Researcher: This site on a cytoplasmic protein from Gammaproteobacteria mixes greasy side chains with acidic ones, so a binder has to cover nonpolar surface without stranding charges away from water.

The target is: MPDYGEKKEQPVADRFLEIPWDALETDILHALVEEFVSREGTDYGSVELSLAEKAEQVISGVKNKRYVILFDQEMQSCHVADKNNWDDSVKRGL

The starting design, an 86-residue helical minibinder, is: MTERERYLRRLRRRFRRKARRGVRRYRRRHPGVSEASITRRVEKVLRRIVEKPLTLETLRSASIVFQAFVKRGDLELLDRFLASLQ

Folding the sequences together gives this model.
């Protein structure tokens, strides 16, 4: 009976910690947001918004709770995430 | 001196200078917990950061977590960060 350490599912909510955006210095918040914008990879031939313009939209969204800042305990890194996608992941237990 | 060593020095200096603010903020909300106990937990995190060969990205995350502790007294976040370091 090899039943030791019965593997409990590790809910997504246990892996990530939400960091309140208003605890961060502005330059750190901007850096996280710029990393997020760069990861989106919207790169059709016609660029309509600069990185800075996209970052300002995301910062506004962070303040309006469209986006959240998460610390990933497994990767040991912080990143910006879409709140709806995050909430959906928490609901599914993944 | 490496980039990591420079970053670690700045991180430790900032946190030692400001850690008392987070300790007092936590204690105001948890008056039954001694300041010495809280300080010991914070110093454990600082020691672990020095002892482990952490990446620059992880050290940046440490800075972020400590800012939340300093500004809000968020000791739970600091404790969970420490646990993630193994």
């Amino acid at each position: 009976m090899p039943d030791y350490g019965e593997k409990k599912e590790q809910p997504v909510a246990d892996r990530f910690l939400e960091i309140p955006w208003d605890a961060l210095e502005t330059d750190i918040l901007h850096a996280l947001v710029e990393e997020f914008v760069s990861r989106e990879g919207t790169d059709y031939g016609s660029v309509e918004l600069s990185l800075a313009e996209k970052a300002e939209q995301v910062i506004s969204g962070v303040k309006n709770k469209r986006y959240v800042i998460l610390f990933d305990q497994e990767m040991q890194s912080c990143h910006v995430a879409d709140k709806n996608n995050w909430d959906d992941s928490v609901k599914r237990g993944l | 001196m490496t980039e990591r060593e420079r970053y670690l020095r700045r991180l430790r200096r900032r946190f030692r200078r400001k850690a008392r603010r987070g300790v007092r903020r936590y204690r105001r909300r948890h008056p039954g917990v001694s300041e010495a106990s809280i300080t010991r937990r914070v110093e454990k995190v600082l020691r672990r950061i020095v002892e482990k060969p952490l990446t620059l990205e992880t050290l940046r995350s440490a800075s972020i977590v400590f800012q939340a502790f300093v500004k809000r007294g968020d000791l739970e976040l600091l404790d969970r960060f420490l646990a993630s370091l193994q």

Modeller: Every structure and outcome here is computed, not measured. Each variant is compared with the template, meaning the best design so far.

Researcher: Binder I64, on helix 3, nestles among target I19, L24, I28 and C78. Is the I64V variant a stronger binder?

Modeller: No, it's predicted to be weaker, with no reliable placement on the target. Valine is one carbon smaller and probably underfills this hydrophobic patch.

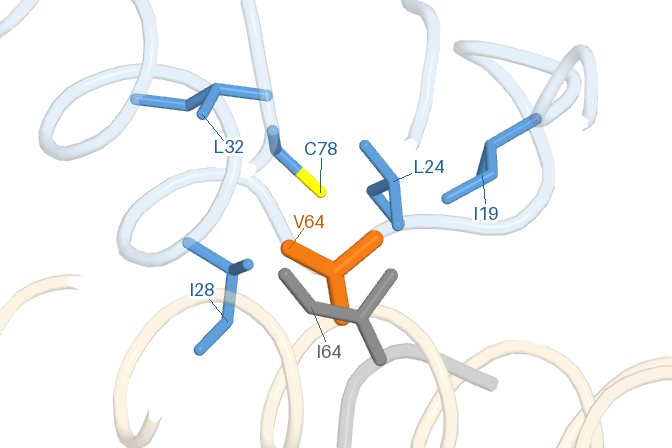
I64V, with the old side chain gray, the new one orange, and target I19, L24, I28, L32 and C78 blue. Dashes in these pictures mark polar contacts in a single prediction; some don't hold up in repeat predictions, and the text doesn't count them.

Researcher: Binder L85, on helix 4, only grazes target Q76. Would L85A make a stronger or weaker candidate?

Modeller: Weaker, the prediction suggests, and its docking is uncertain. So slight a contact doesn't explain the loss.

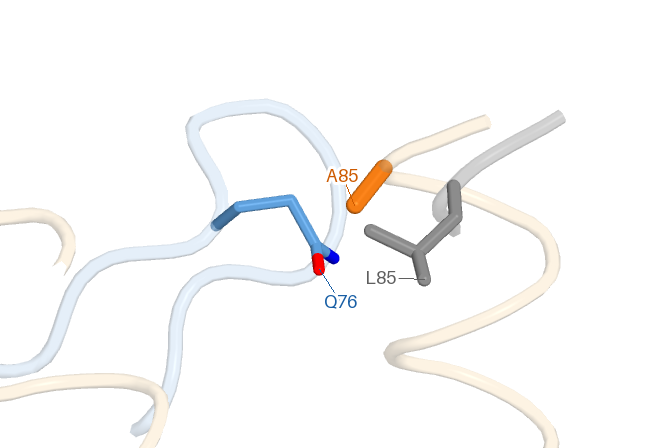
L85A beside target Q76.

Researcher: Binder E57 touches target S77, S61 meets target F71 and hydrogen-bonds to the Q76 and C78 backbone, and I64 fills the hydrophobic patch. Weaker or stronger with E57S+S61M+I64M?

Modeller: Predicted weaker, without a dependable pose. Methionine may crowd serine's tight polar spot, but no swap is isolated.

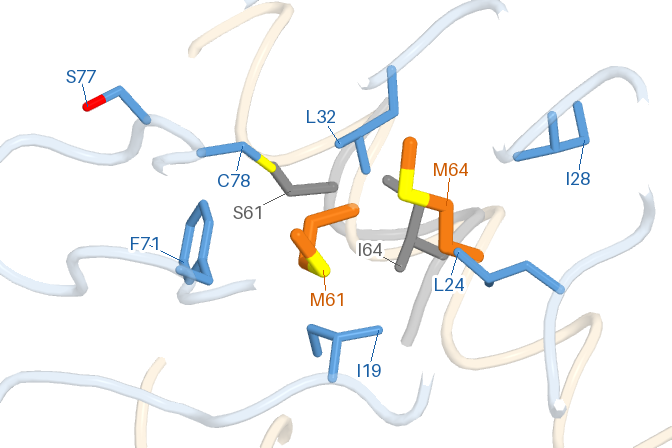
I64M and S61M near target I19, L24, I28, F71 and C78.

Researcher: Binder R60 forms a salt bridge with target E35. I wonder whether R60Y weakens binding.

Modeller: Yes, it's modelled as weaker, with no settled placement. Tyrosine presumably can't replace the charge pairing.

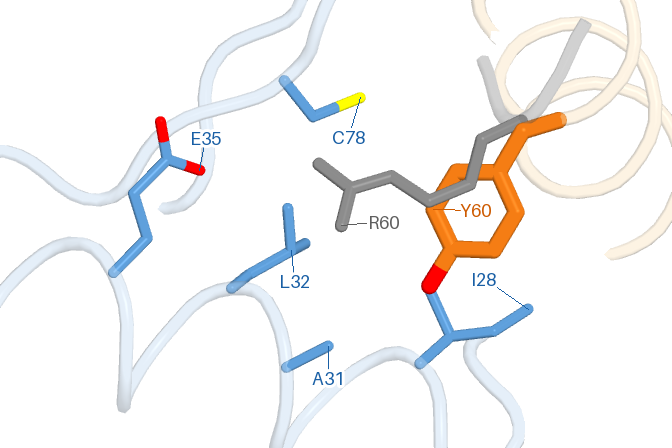
R60Y near target A31, L32 and E35.

Researcher: Binder R14, on helix 1, has no steady contact, and R80, on helix 4, rests against target L17. Is R14K+R80F stronger?

Modeller: Yes, far stronger by prediction, and it becomes the template. K14 pairs with target E25. F80 spreads over target D14, R15, F16, L17, F71 and Q73, and its backbone hydrogen-bonds to Q73. The charge pair, the broader packing or both could be responsible.

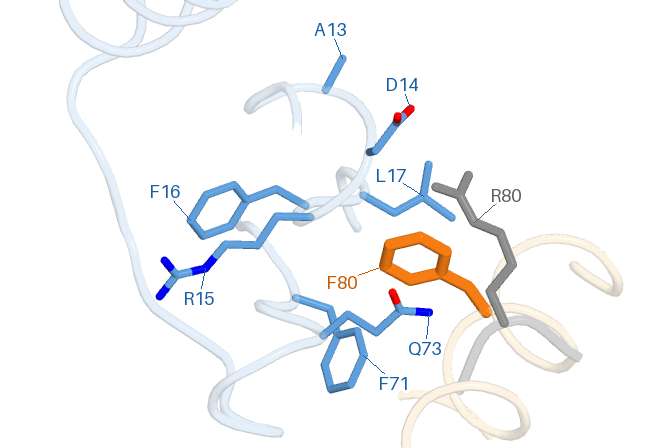
R80F among target D14, R15, F16, L17, F71 and Q73.

Researcher: Binder K71 lies against target A23. Would K71F be a stronger or weaker candidate?

Modeller: Weaker, it seems from the model. The ring touches target D22 and A23, and binder T58 gains a hydrogen bond to the target's Q76 backbone. Still, a positive charge probably suits this acidic neighbourhood better.

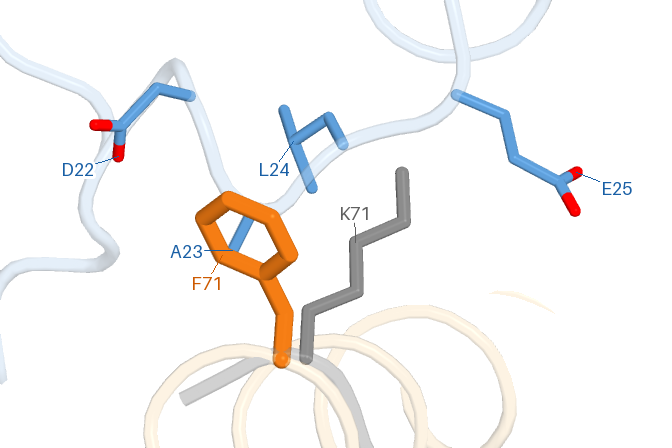
K71F beside target D22, A23, L24 and E25.

Researcher: Binder F80 covers target D14 through L17, F71 and Q73. Weaker or stronger with F80I?

Modeller: Far weaker in the prediction, with no trustworthy pose. Short, branched isoleucine probably can't span that surface.

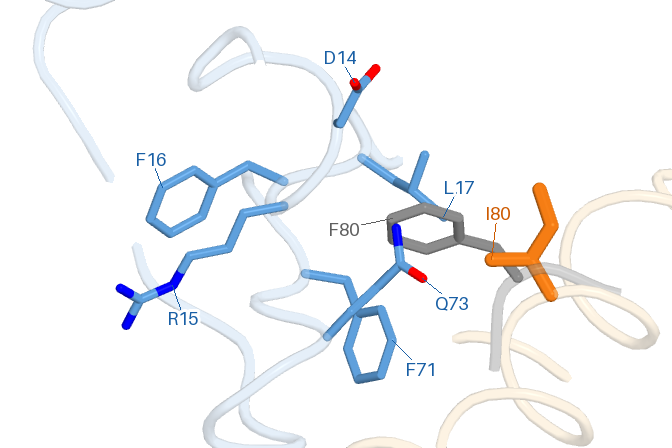
F80I near target D14 through L17, F71 and Q73.

Researcher: Binder K14 makes the salt bridge to target E25. Might K14Y weaken binding?

Modeller: Yes, weaker binding is expected. Tyrosine merely brushes E25, suggesting that lysine's charge pairing contributes.

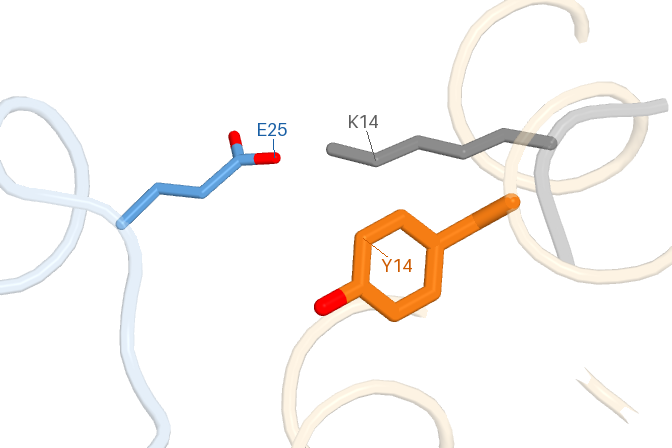
K14Y beside target E25, with the old binder laid onto the new pose.

Researcher: Binder L77, on helix 4, contacts target L17 and I19. Is L77Y a stronger binder?

Modeller: Yes, predicted stronger, and it's carried forward. Tyrosine keeps both contacts and reaches target P20. Binder A68 now meets P20 too, Q67 meets target L24, and S61 hydrogen-bonds to the target's C78 backbone. The larger ring likely seats the binder more fully on this nonpolar stretch.

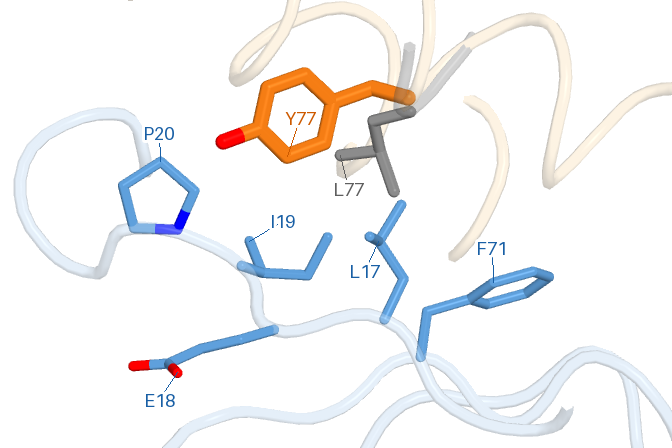
L77Y against target L17, I19 and P20.

Researcher: Binder Q67 touches target L24 and E25, hydrogen-bonding to the E25 backbone. Binder S84 touches target F71 and Q73, and its backbone bonds to Q76. Would Q67R+S84F be stronger or weaker?

Modeller: Far weaker, the model suggests, with no convincing placement. Both swaps add bulk and may disturb close fits, but their effects can't be separated.

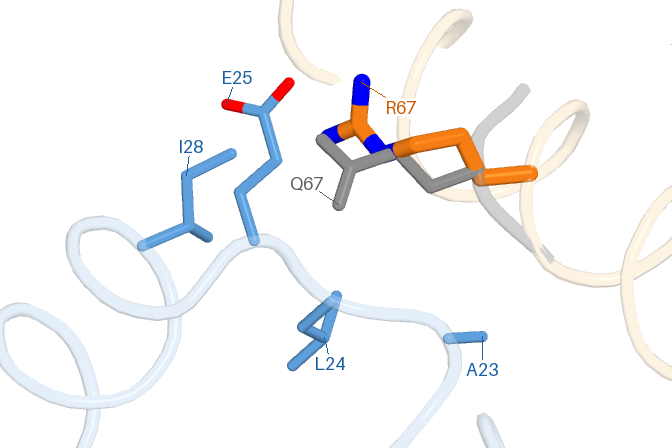
Q67R near target A23, L24, E25 and I28.

Researcher: Binder K18 has no steady contact, R72 touches target P20 and pairs with D22, and F80 covers the surface around target L17 and Q73. Weaker or stronger with K18T+R72Y+F80R?

Modeller: Stronger, as predicted for the three together, so this becomes the template. T18 still lacks a steady partner. Y72 lies against target P20 and D22, hydrogen-bonding to D22. The restored R80 now bonds to the target backbone at A13, D14 and F16, touches L17 and Q73, and bonds to Q73 through both side chain and backbone. Arginine lacks that network in the starting design, so its value probably depends on its surroundings. No single swap can take the credit.

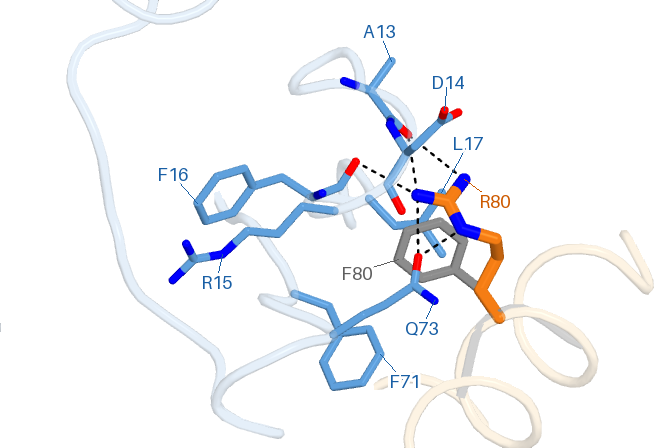
F80R among target A13, D14, F16, L17 and Q73.

Researcher: Binder Q67 holds the target's E25 backbone, E76 touches target L17, and R80 makes that network. I wonder whether Q67Y+E76D+R80N is weaker.

Modeller: Yes, predicted far weaker. Y67 touches target E25 without the bond, D76 hardly reaches L17, and N80 keeps L17 and Q73 but loses the bonds to the target backbone. Binder V65 and A68 lose packing, though T58 and K71 gain hydrogen bonds. Shortened reach is plausibly part of the cost.

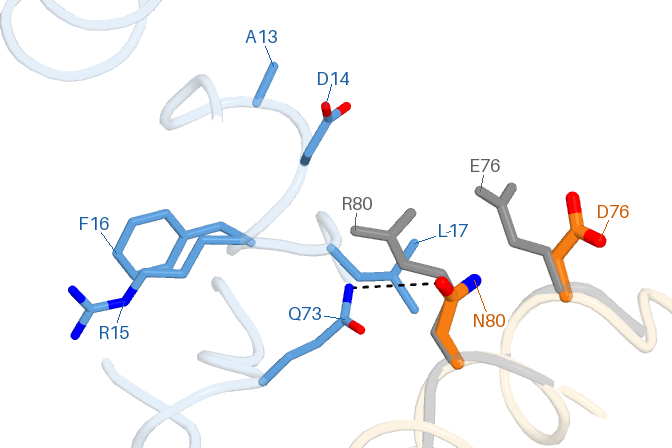
R80N and E76D near target A13 through L17 and Q73.

Researcher: Binder A68 touches target P20, R80 bonds to the backbone around target D14, and F81 leans on target F71. Is A68E+R80E+F81R stronger?

Modeller: No, it's computed to be far weaker. The binder sits differently, and none of the new residues holds a contact. Charges at two nonpolar contacts and an acid near target D14 could all contribute.

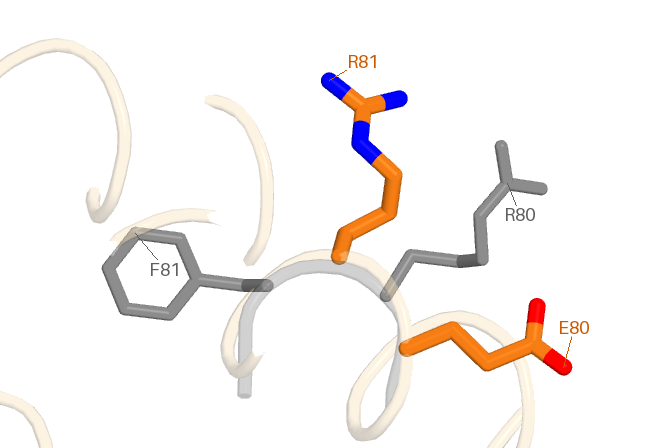
R80E and F81R, with the old binder laid onto the new pose and no target residue close enough to draw.

Researcher: Binder E57 touches target S77, R60 meets target L32 and E35, and K71 lies against target D22 and A23. Would E57N+R60Y+K71M be stronger or weaker?

Modeller: Weaker, by prediction. N57 skims target Q76 and S77, Y60 disengages, and M71 keeps lysine's contacts. Binder Q67 trades target E25 for A23. Removing positive charges near target acids is a likely cost, consistent with R60Y and K71F alone.

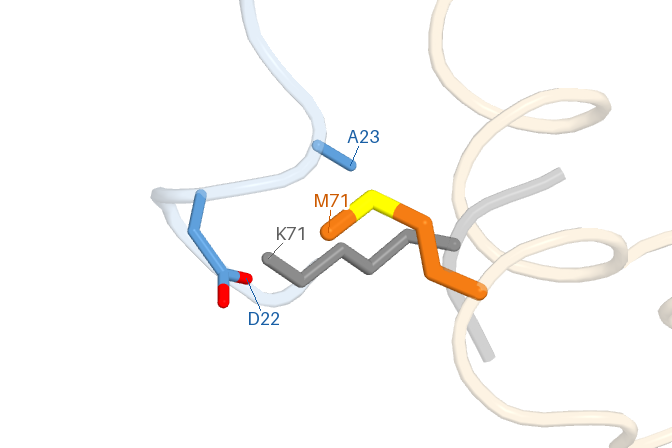
K71M beside target D22 and A23.

Researcher: Binder F81 and S84 both touch target F71, and S84 also engages target Q73 and Q76. Weaker or stronger with F81I+S84I?

Modeller: Far weaker, as modelled. I81 loses contact, I84 keeps only target F71, and binder R80 loses hydrogen bonds to target F16 and, from its own backbone, Q73. The branched side chains may unseat helix 4.

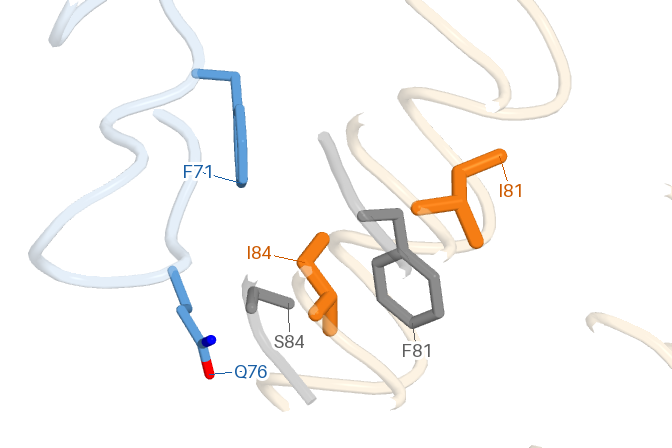
S84I and F81I near target F71 and Q76, with the old binder laid onto the new pose.

Researcher: Binder Y72 contacts target P20 and D22, while Y77 covers target L17, I19 and P20. Might Y72D+Y77H weaken binding?

Modeller: Yes, the predicted loss is large. Neither new residue holds a contact, the pose shifts, and binder V65 and S84 leave target F71. Lost packing around P20 and repulsion from target D22 are both plausible causes.

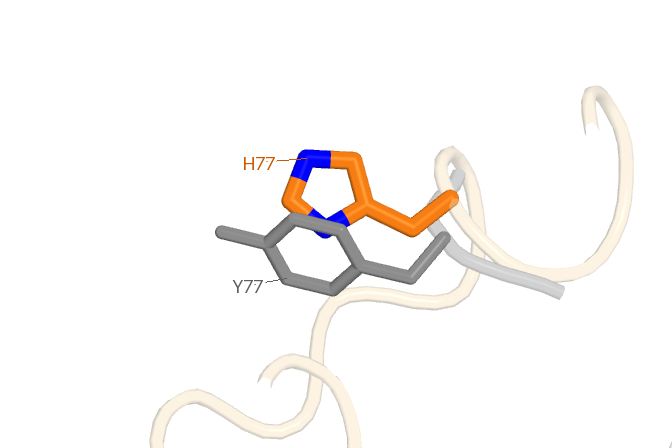
Y77H, with the old binder laid onto the new pose and no target residue close enough to draw.

Researcher: Binder E57 touches target S77, Q67 bonds to the target's E25 backbone, and Y77 covers the nonpolar stretch. Is E57S+Q67L+Y77G stronger?

Modeller: No, predicted far weaker, with no credible pose. Leucine's side chain can't hydrogen-bond, while glycine removes the ring and may loosen the helix.

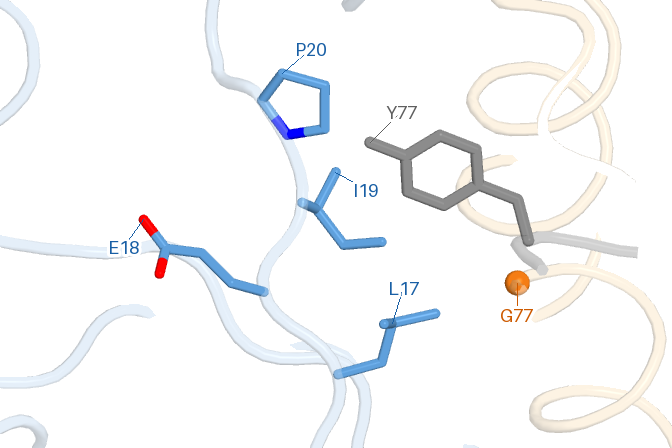
Y77G near target L17 through P20, with the variant laid onto the earlier design's pose.

Researcher: Binder S63 just brushes target I28. Would S63R be a stronger or weaker candidate?

Modeller: Neither; it's predicted to be about equivalent, so the template stays. Arginine rests on target I28 and forms salt bridges with E25 and D27, while binder Q67 gains a hydrogen bond to E25. The cost of desolvating and ordering arginine may offset those gains.

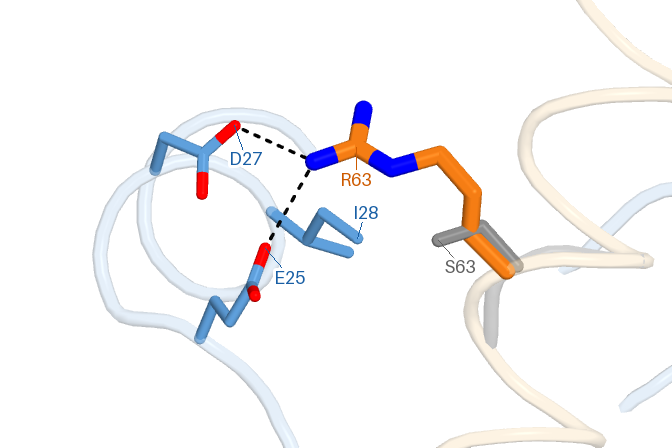
S63R beside target E25, D27 and I28.

Researcher: Binder R80 bonds to the target's A13, D14 and F16 backbone, and S84 engages target F71, Q73 and Q76. Weaker or stronger with R80Q+S84N?

Modeller: Predicted weaker. Q80 keeps target L17 and Q73 but loses those backbone bonds, and N84 touches only Q73. Binder F81 gains contact with target Q76, while T58 loses its hydrogen bond there. Glutamine probably lacks arginine's reach and array of donors, though S84N may share the blame.

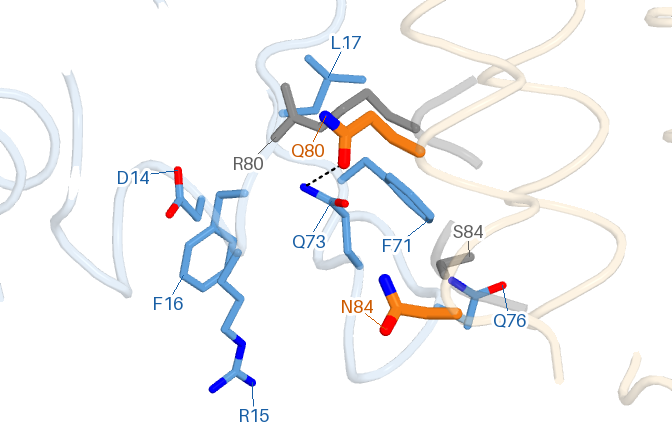
R80Q and S84N near target F16, L17, F71, Q73 and Q76.

Researcher: Which design comes out best overall?

Modeller: The one carrying R14K+K18T+R72Y+L77Y, with position 80 back at arginine. It's predicted to bind far more strongly than the start, with a confidently modelled interface.

Its sequence is: MTERERYLRRLRRKFRRTARRGVRRYRRRHPGVSEASITRRVEKVLRRIVEKPLTLETLRSASIVFQAFVKYGDLEYLDRFLASLQ

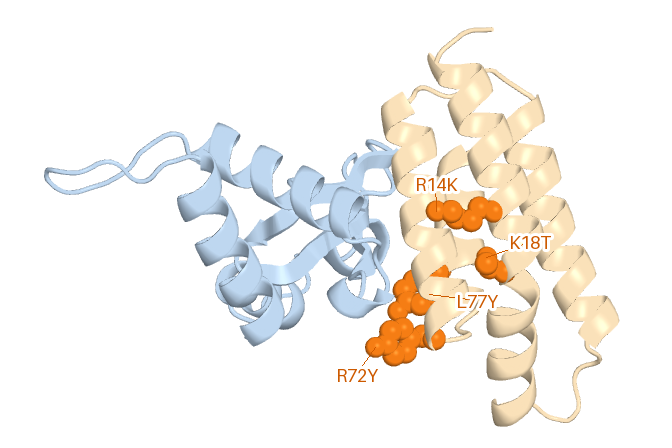
The final complex, with the target pale blue, the binder pale orange and side chains that differ from the start as orange spheres.

Researcher: What does this target want from a binder?

Modeller: The predictions favor a nonpolar centre carried by helices 3 and 4: isoleucine at 64 in the patch around target L24 and I28, tyrosine at 77 across target L17, I19 and P20, and phenylalanine at 81 against target F71. Around it, they favor positive binder residues at 14, 60 and 71, near target E25, E35 and D22 respectively.

They also favor hydrogen bonds from binder Q67, Y72 and R80, although phenylalanine serves at 80 too, apparently through packing. Binder positions 61, 68 and 84 seem best kept small, and leucine is preferred to alanine at 85. The evidence for 61, 67, 68, 72, 81 and 84 comes only from combined swaps, so it is less certain.

The predictions argue against trimming the hydrophobic contacts, putting charges into them, shortening position 80 or replacing the flanking positive charges with aromatics. Extra salt bridges alone don't guarantee a predicted gain.